User: The target is a short chain dehydrogenase-like proteobacteria domain-containing protein from Erythrobacteraceae.

Target sequence: MGEARHVDWECQRDLPQGALNAHTFFVSQMLPIVREAIEDAACLSLTVALPPAGSDHDGWRKSLAGDLARTYAPKRVNIAGGEPGAALDRVLDYLKDAPGVTGHYVQAHD

Starting nanobody, numbered sequentially: QVQLQESGGGLVQPGGSLRLSCAASGSISSINYMGWYRQTPGNQRELVATISRRGHADYADSLKGRFTISRENAENTVYLQMNSLKPEDTAIYYCKYQSFDASYSRVRYWGQGTQVTVSS

Structure prediction before any mutation:
């Protein structure tokens, strides 16, 4: 078992409808699990993969990505959004191997 | 490689209880979670509950209060206590293990499934 360097943390459920509801739920129920992963000594960078959402969610997703990146520097932390599949995988692969890319919200597009 | 062994399913009357267990063995990562999903015919698997190594649990909203997930890290075993069972809880219940190591992060490990049937 080699040491882990990058973590893709995939959200395991749909989030509640509405940006405020989704933001509130994620911070209260999911974020502690994400922070557990970021705080592991083997983790050097982490991407949170969230389900697709309309542009009304961009604000909270961008802000959270920035807050996590600032809190856990020099670890890189980013957020990706999209349906599971090839487009999301390409974004996750990019963020995994992109030195200096941190604090961003990147949406997958077909 | 991770292997999952599920147990505890069966037939129970409405209002009854069951406890499912799932033991993980093999190459267990330091960053992981385990949980339970369930599936009825013609539907996708749906979340029941997940739990991190530090005990942070997430439940499907409709099941909160009736189902409790717990975890024994020394033996990498997760438990699902199901109380006040209803016929709508009838499903195949699958244990899931996921490592967050990016080399393996998109590979999910599933148990074989255990049938839970709630019938009068």
């Amino acid at each position: 078992m080699g040491e882990a360097r990058h973590v893709d943390w995939e959200c395991q459920r749909d989030l509640p409808q509405g940006a405020l509801n989704a933001h509130t739920f994620f911070v209260s129920q999911m974020l502690p699990i994400v922070r557990e992963a970021i705080e592991d000594a083997a983790c050097l960078s982490l991407t949170v993969a969230l389900p697709p959402a309309g542009s009304d969610h961009d604000g909270w997703r961008k802000s959270l990505a920035g807050d996590l990146a600032r809190t856990y520097a020099p670890k890189r932390v980013n957020i990706a959004g999209g349906e599971p599949g090839a487009a999301l995988d390409r974004v996750l692969d990019y963020l995994k191997d992109a030195p200096g890319v941190t604090g961003h919200y990147v949406q997958a597009h077909d | 490689q991770v292997q999952l062994q599920e147990s505890g399913g069966g037939l129970v009357q409405p209002g009854g209880s069951l406890r499912l267990s799932c033991a993980a063995s093999g190459s267990i990562s330091s960053i992981n979670y385990m949980g339970w999903y369930r599936q009825t015919p013609g539907n996708q698997r749906e979340l029941v509950a997940t739990i991190s190594r530090r005990g942070h649990a997430d439940y499907a909203d409709s099941l909160k209060g009736r189902f409790t997930i717990s975890r024994e890290n020394a033996e990498n075993t997760v438990y699902l206590q199901m109380n006040s069972l209803k016929p709508e809880d009838t499903a195949i219940y699958y244990c899931k293990y996921q490592s967050f190591d990016a080399s393996y992060s998109r590979v999910r490990y599933w148990g074989q499934g255990t049938q839970v049937t709630v019938s009068s």

All structures and outcomes here are a model's predictions, plausible but untested by experiment.

Are H56R and D58E together predicted to improve the binder? In its CDR2, H56 rests on target I33 and hydrogen-bonds to E36, while D58 forms a salt bridge with target R13 and touches M30.

Model: No, they are a predicted step backward, so the starting design remains the current lead. The variant has no reliable pose. Both side chains lengthen and may overreach their partners, but neither swap can be blamed alone.

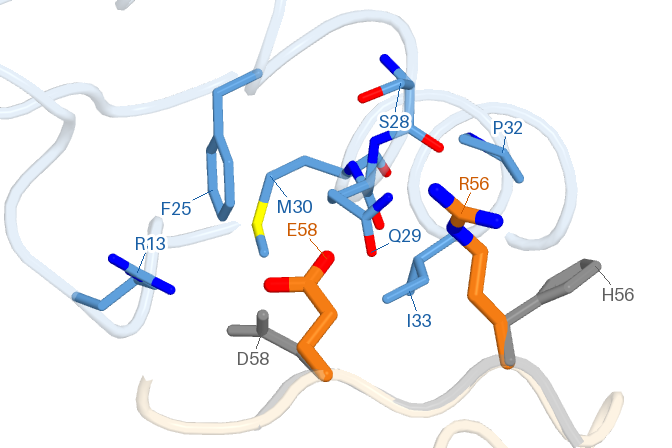
H56R and D58E are overlaid on the earlier pose near target R13, M30 and I33, with old side chains gray, new ones orange and target residues blue. These views use one predicted model apiece and draw its polar contacts as dashes; some don't hold up in repeat predictions, and the text doesn't count them.

User: I'm thinking about R106N in CDR3, where the arginine forms salt bridges with target D8, D89 and D93. Worth it?

Model: Probably not; binding is predicted to fall, and the model finds no dependable placement for the binder. Asparagine is short and neutral, so it likely cannot replace a long, positive side chain among those acids.

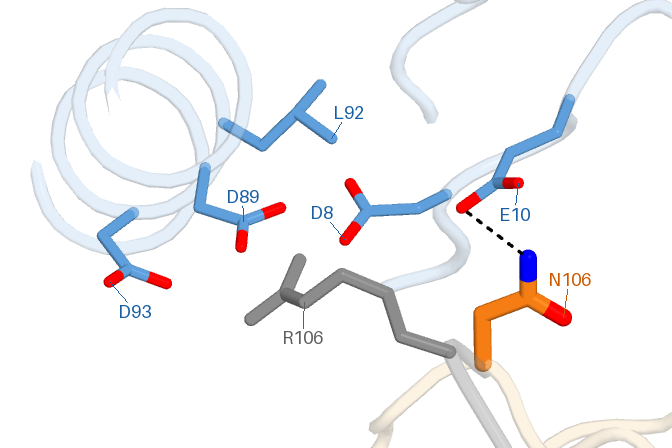
R106N is shown with target D8, D89 and D93.

User: Would S29D with R54K hurt binding? Binder S29 in CDR1 has no lasting contact. R54 in CDR2 lies against target E36, bonds to it through the backbone and forms a salt bridge with E39.

Model: No, the pair is predicted to help, and it becomes the current lead. K54 keeps both E36 contacts but drops the E39 bridge, D29 grazes target R5, and binder R106 now leans on D8. An acid near R5 may be favorable, though the credit cannot be divided between the swaps.

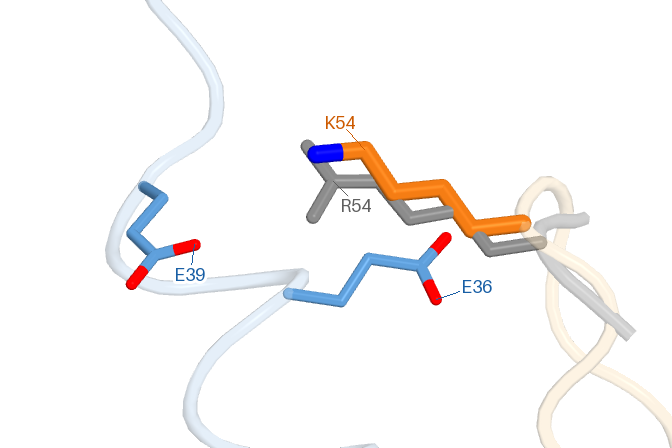
R54K is shown with target E36 and E39.

User: Would Q98T be worth keeping? In the current lead, this CDR3 glutamine only brushes target Q12.

Model: No, predicted binding declines with it. T98 makes no consistent contact. The shorter, branched threonine may fall short of Q12 or alter the base of the loop, but so faint a lost contact explains little.

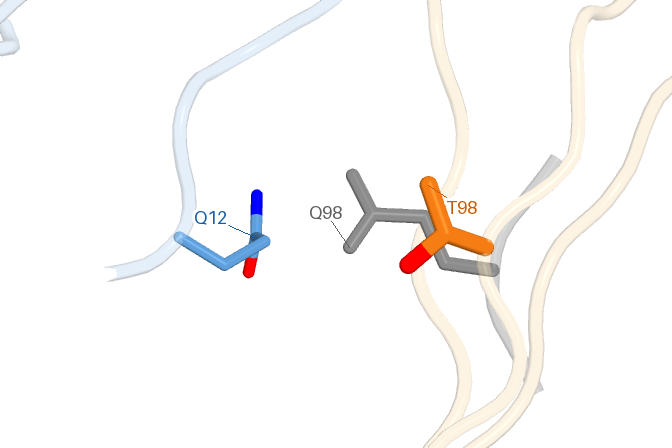
Q98T is shown with target Q12.

User: Is D58Q a predicted improvement on the current lead? Binder D58 still pairs with target R13 and touches M30.

Model: No, it is a predicted step backward. Q58 instead hydrogen-bonds to the backbone of target Q29 and rests on target I33, while binder R106 stops packing on D8. The new contacts apparently fail to compensate for leaving R13 and M30.

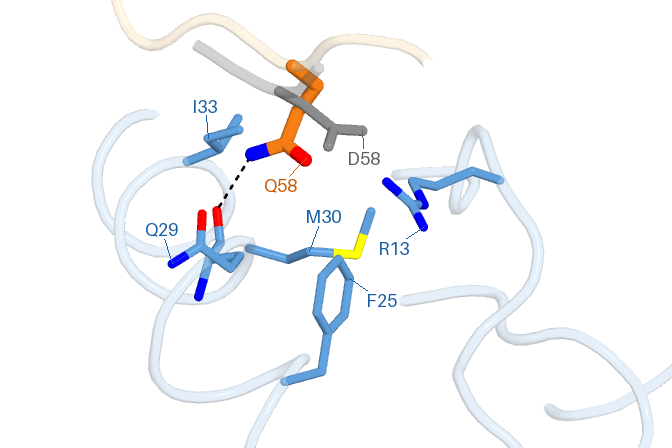
D58Q is shown with target R13, Q29, M30 and I33.

User: What about Y33R in CDR1? The tyrosine now hydrogen-bonds to target W9 and packs against W9 and I33. Worth it?

Model: Probably not; predicted binding falls sharply, and no trustworthy pose emerges. The likely trouble is that arginine brings a charge into a hydrophobic patch, where it would shed water without a close acidic partner.

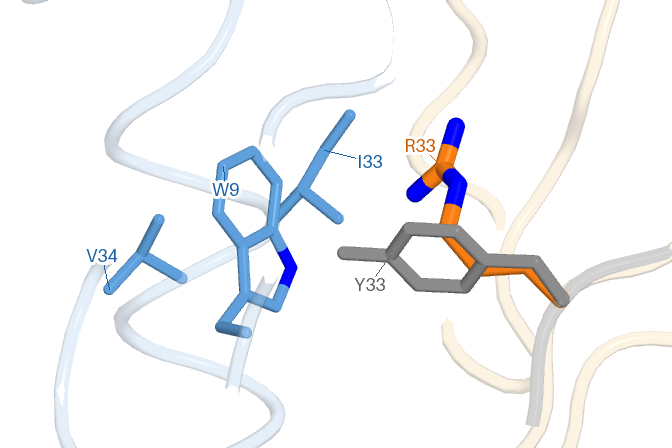
Y33R is overlaid on the earlier pose beside target W9, I33 and V34.

User: Would Y33I with F100W hurt? Binder Y33 has those same contacts, and F100 in CDR3 lies on target W9 and makes a backbone-to-backbone hydrogen bond with D8.

Model: No, they should help according to the prediction, and this is the new current lead. Binder I33 packs on target I33. W100 spreads over target V7, D8 and W9, with hydrogen bonds to R5 and the D8 backbone. Binder I31 gains target A42, while binder A102 loses its contacts with H6. Nonpolar side chains plausibly suit this patch, though neither swap is tested alone.

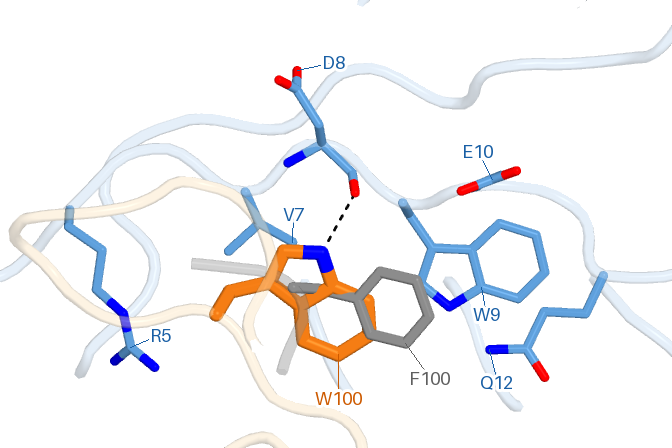
F100W is shown with target R5, V7, D8 and W9.

User: Would S105T with R106Y be worth keeping? In CDR3, S105 hydrogen-bonds to target D8, and R106 now lies against E10 in a salt bridge.

Model: No, predicted binding declines steeply, and the pose becomes uncertain. As with R106N, a positive charge disappears beside target acids, which suggests that it matters. The added methyl group at 105 could also contribute.

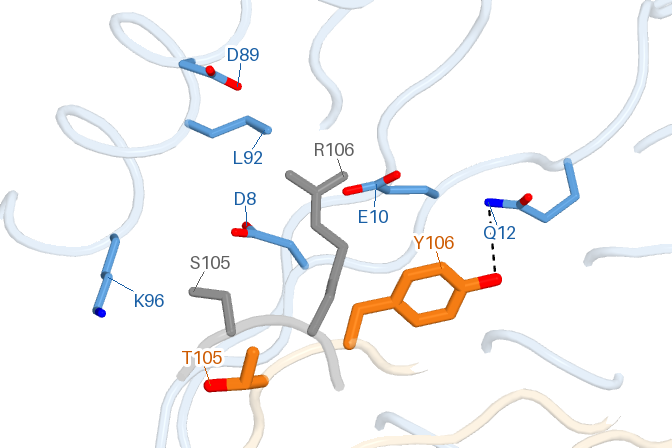
S105T and R106Y are shown with target D8, E10 and D89.

User: Is S30H predicted to beat the current lead? This CDR1 serine hydrogen-bonds to target D40.

Model: No, the prediction is a step backward. H30 keeps the bond and adds packing on D40, but neighboring binder I31 loses target A42 and C43. The bulkier ring may nudge the loop out of place.

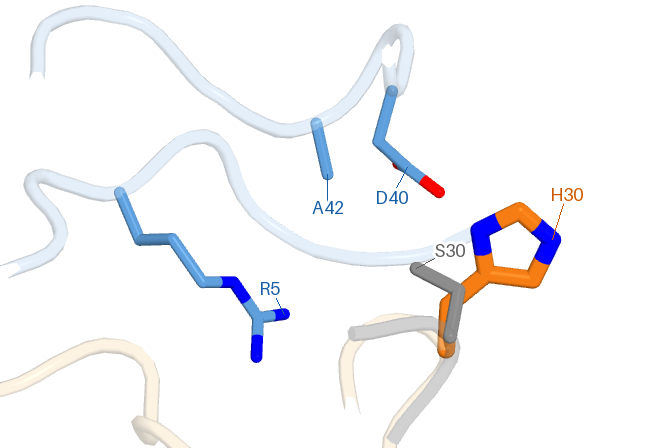
S30H is shown with target R5, D40 and A42.

User: I'm considering D58V, replacing the binder aspartate that bridges to target R13 and touches M30. Worth it?

Model: Probably, yes. A gain in binding is predicted, making this the current lead. V58 packs against both R13 and M30. Binder I33 gains target Q12, framework L47 meets R13, and A102 regains its backbone bond with H6. The charge at 58 is evidently dispensable: compact valine seems to fit against methionine and the arginine's hydrocarbon stem, whereas the longer, polar glutamine turns elsewhere.

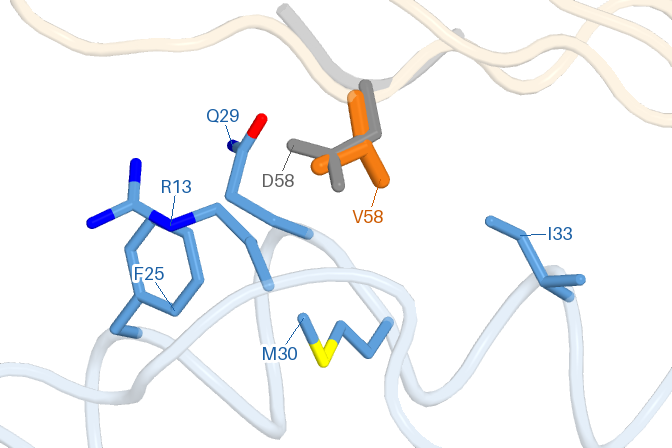
D58V is shown with target R13, M30 and I33.

User: Would I31Y hurt? This CDR1 isoleucine sits among target A37, D40, A42 and C43.

Model: Yes, it's predicted to hurt. Y31 retains only A37, suggesting that the ring is too large for the hollow. Binder H56 gains a hydrogen bond to target E36, and R106 gains contacts with L92 and D93, but these apparently do not make up for it.

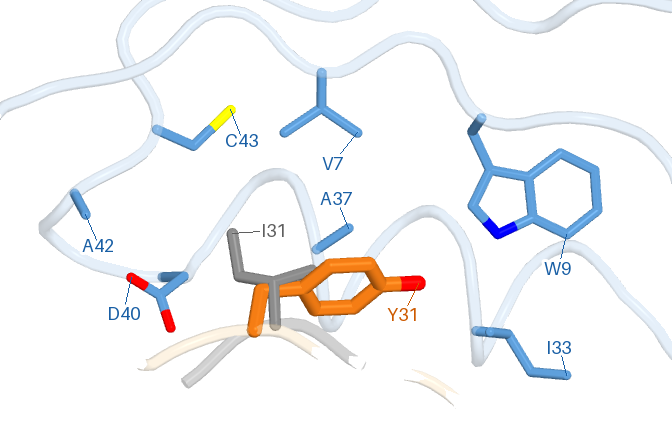
I31Y is shown with target A37, D40, A42 and C43.

User: If Y104G were adopted in CDR3, would it be worth keeping? The tyrosine makes only glancing contact with target D8.

Model: Yes, predicted binding improves, and it becomes the current lead. G104 makes backbone-to-backbone hydrogen bonds with target H6 and D8. The backbone of binder S103 bonds to target K96, and R106 packs on E10, although binder I31 loses A42 and C43 and binder I33 loses Q12. With no side chain, glycine probably lets the loop bend and lie against the target's strand.

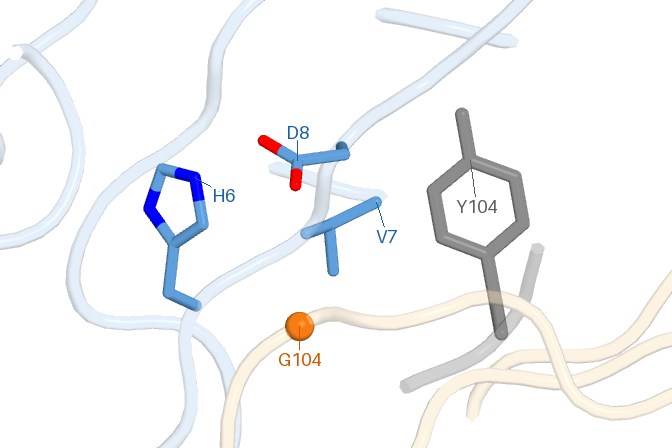
Y104G is shown with target H6, V7 and D8, the old binder overlaid on the new pose.

User: Is S103R a predicted improvement? This CDR3 serine bonds to target K96 through its backbone.

Model: No, the two are predicted to be roughly equal, so the current lead stays. R103 keeps that bond and forms a salt bridge with target D97, but it also sits near the positive K96. Attraction and repulsion may cancel.

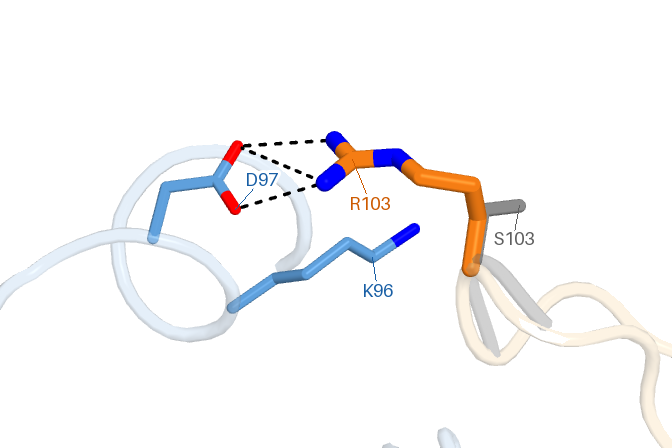
S103R is shown with target K96 and D97.

User: Then S103D, replacing the same serine and its backbone link to target K96. Worth it?

Model: Not for binding; no change is expected. D103 only skims target H6 and K96, with no steady bond to either. Since both charges give much the same result, this position seems tolerant.

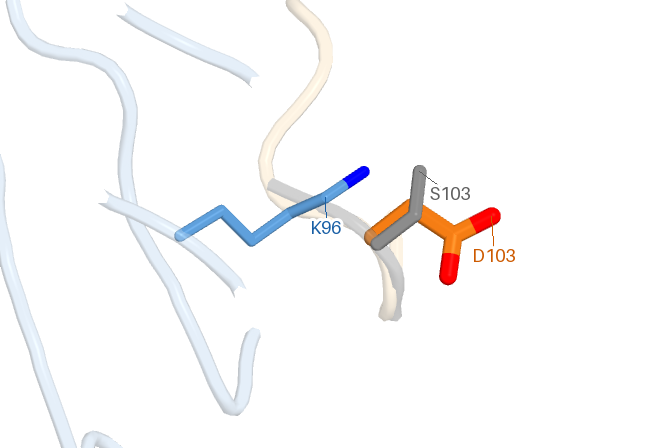
S103D is shown with target K96.

User: Would D29N with G104L hurt? Binder D29 now forms a salt bridge with target R5, and G104 has its backbone bonds to H6 and D8.

Model: Yes, they are predicted to hurt. Neither new residue holds a contact. Binder W100 loses its bond to target D8, S103 its bond to K96, and R106 its packing on E10, despite new packing by binder I31, I33 and V58. Leucine may obstruct the close approach as tyrosine seems to, but the lost charge at 29 could matter too.

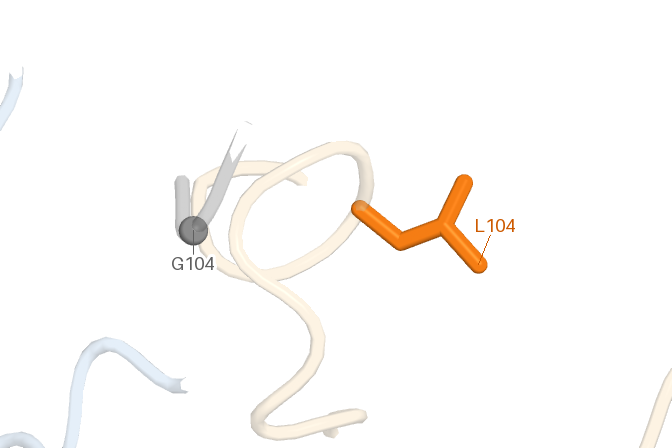
G104L is shown with the old binder overlaid on the new pose and no target residue near enough to draw.

User: Would R53K with W100Q be worth keeping? The backbone of R53 in CDR2 bonds to target E36, while W100 covers V7 and W9 and bonds to R5 and D8.

Model: Not especially; predicted binding barely changes, and the current lead stands. K53 preserves the backbone bond, while Q100 touches only V7. Binder T50 loses target Q12, but D101 picks up a backbone bond to R5 and I31 recovers A42 and C43. Those gains may offset the missing ring, so tryptophan does not appear essential.

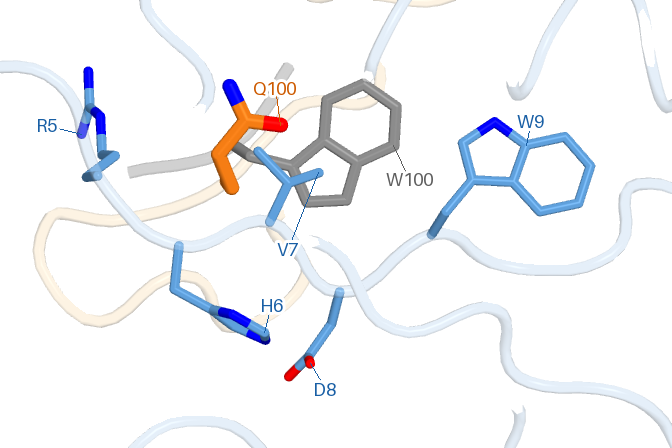
W100Q is shown with target R5, V7, D8 and W9.

User: Is A102R with S103D predicted to improve on the current lead? Binder A102 lightly touches the target from E3 to H6, and S103 has its backbone bond to K96.

Model: No, they come out roughly equal in the prediction. R102 grazes the same stretch, and D103 again just skims H6 and K96. Since S103D alone is neutral, the arginine probably adds little.

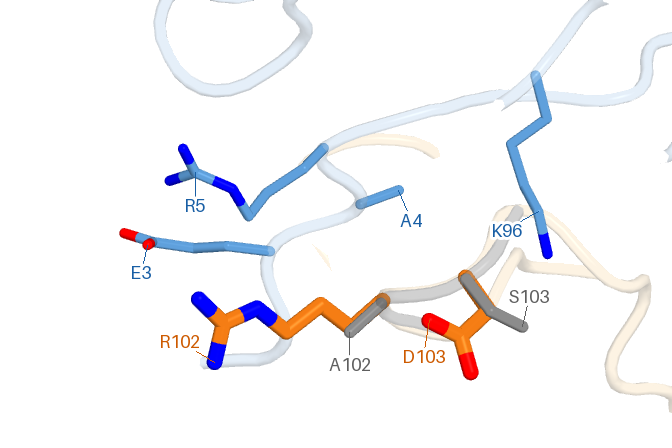
A102R and S103D are shown with target E3, A4, R5 and K96.

User: Which design is best overall, and what does this target want?

Model: The best carries S29D, Y33I, R54K, D58V, F100W and Y104G. It is predicted to bind far better than the start, with a confidently modelled interface.

Final sequence: QVQLQESGGGLVQPGGSLRLSCAASGSIDSINIMGWYRQTPGNQRELVATISRKGHAVYADSLKGRFTISRENAENTVYLQMNSLKPEDTAIYYCKYQSWDASGSRVRYWGQGTQVTVSS

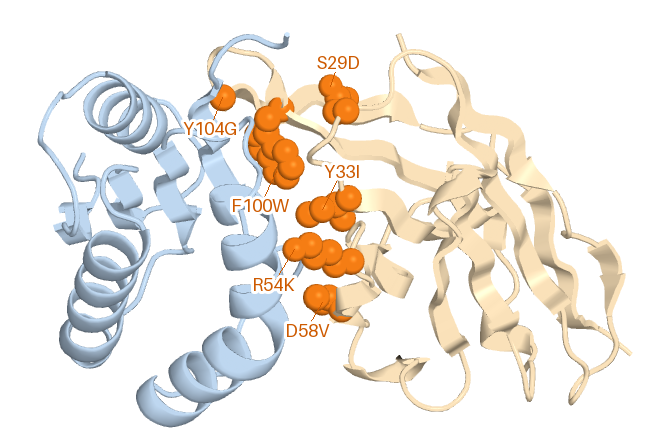
The final complex is shown with the target pale blue, the binder pale orange and the changed side chains as orange spheres.

Along the target strand from R5 to E10, the predictions favor a close-lying CDR3, with glycine at 104 for backbone pairing and arginine at 106 for the nearby acids. Tryptophan at 100 covers V7 and W9, though it may be replaceable. Binder positions 102 and 103 tolerate the charges tried without gaining from them.

Around the target's helix, they favor modest nonpolar side chains: isoleucine at binder 31 against A37 and D40, isoleucine at 33 against target I33, and valine at 58 beside R13. Binder S52 and the backbones of 53 and 54 hold target E36, while H56 rests on P32 and I33. Binder Y59 and D61 bond to R13, D29 pairs with R5, and the small S30 bonds to D40.

The predictions argue against bulky rings at binder 30 and 31, arginine at 33, longer polar residues at 58, threonine at 98, a large side chain at 104, and removing the positive charge at 106.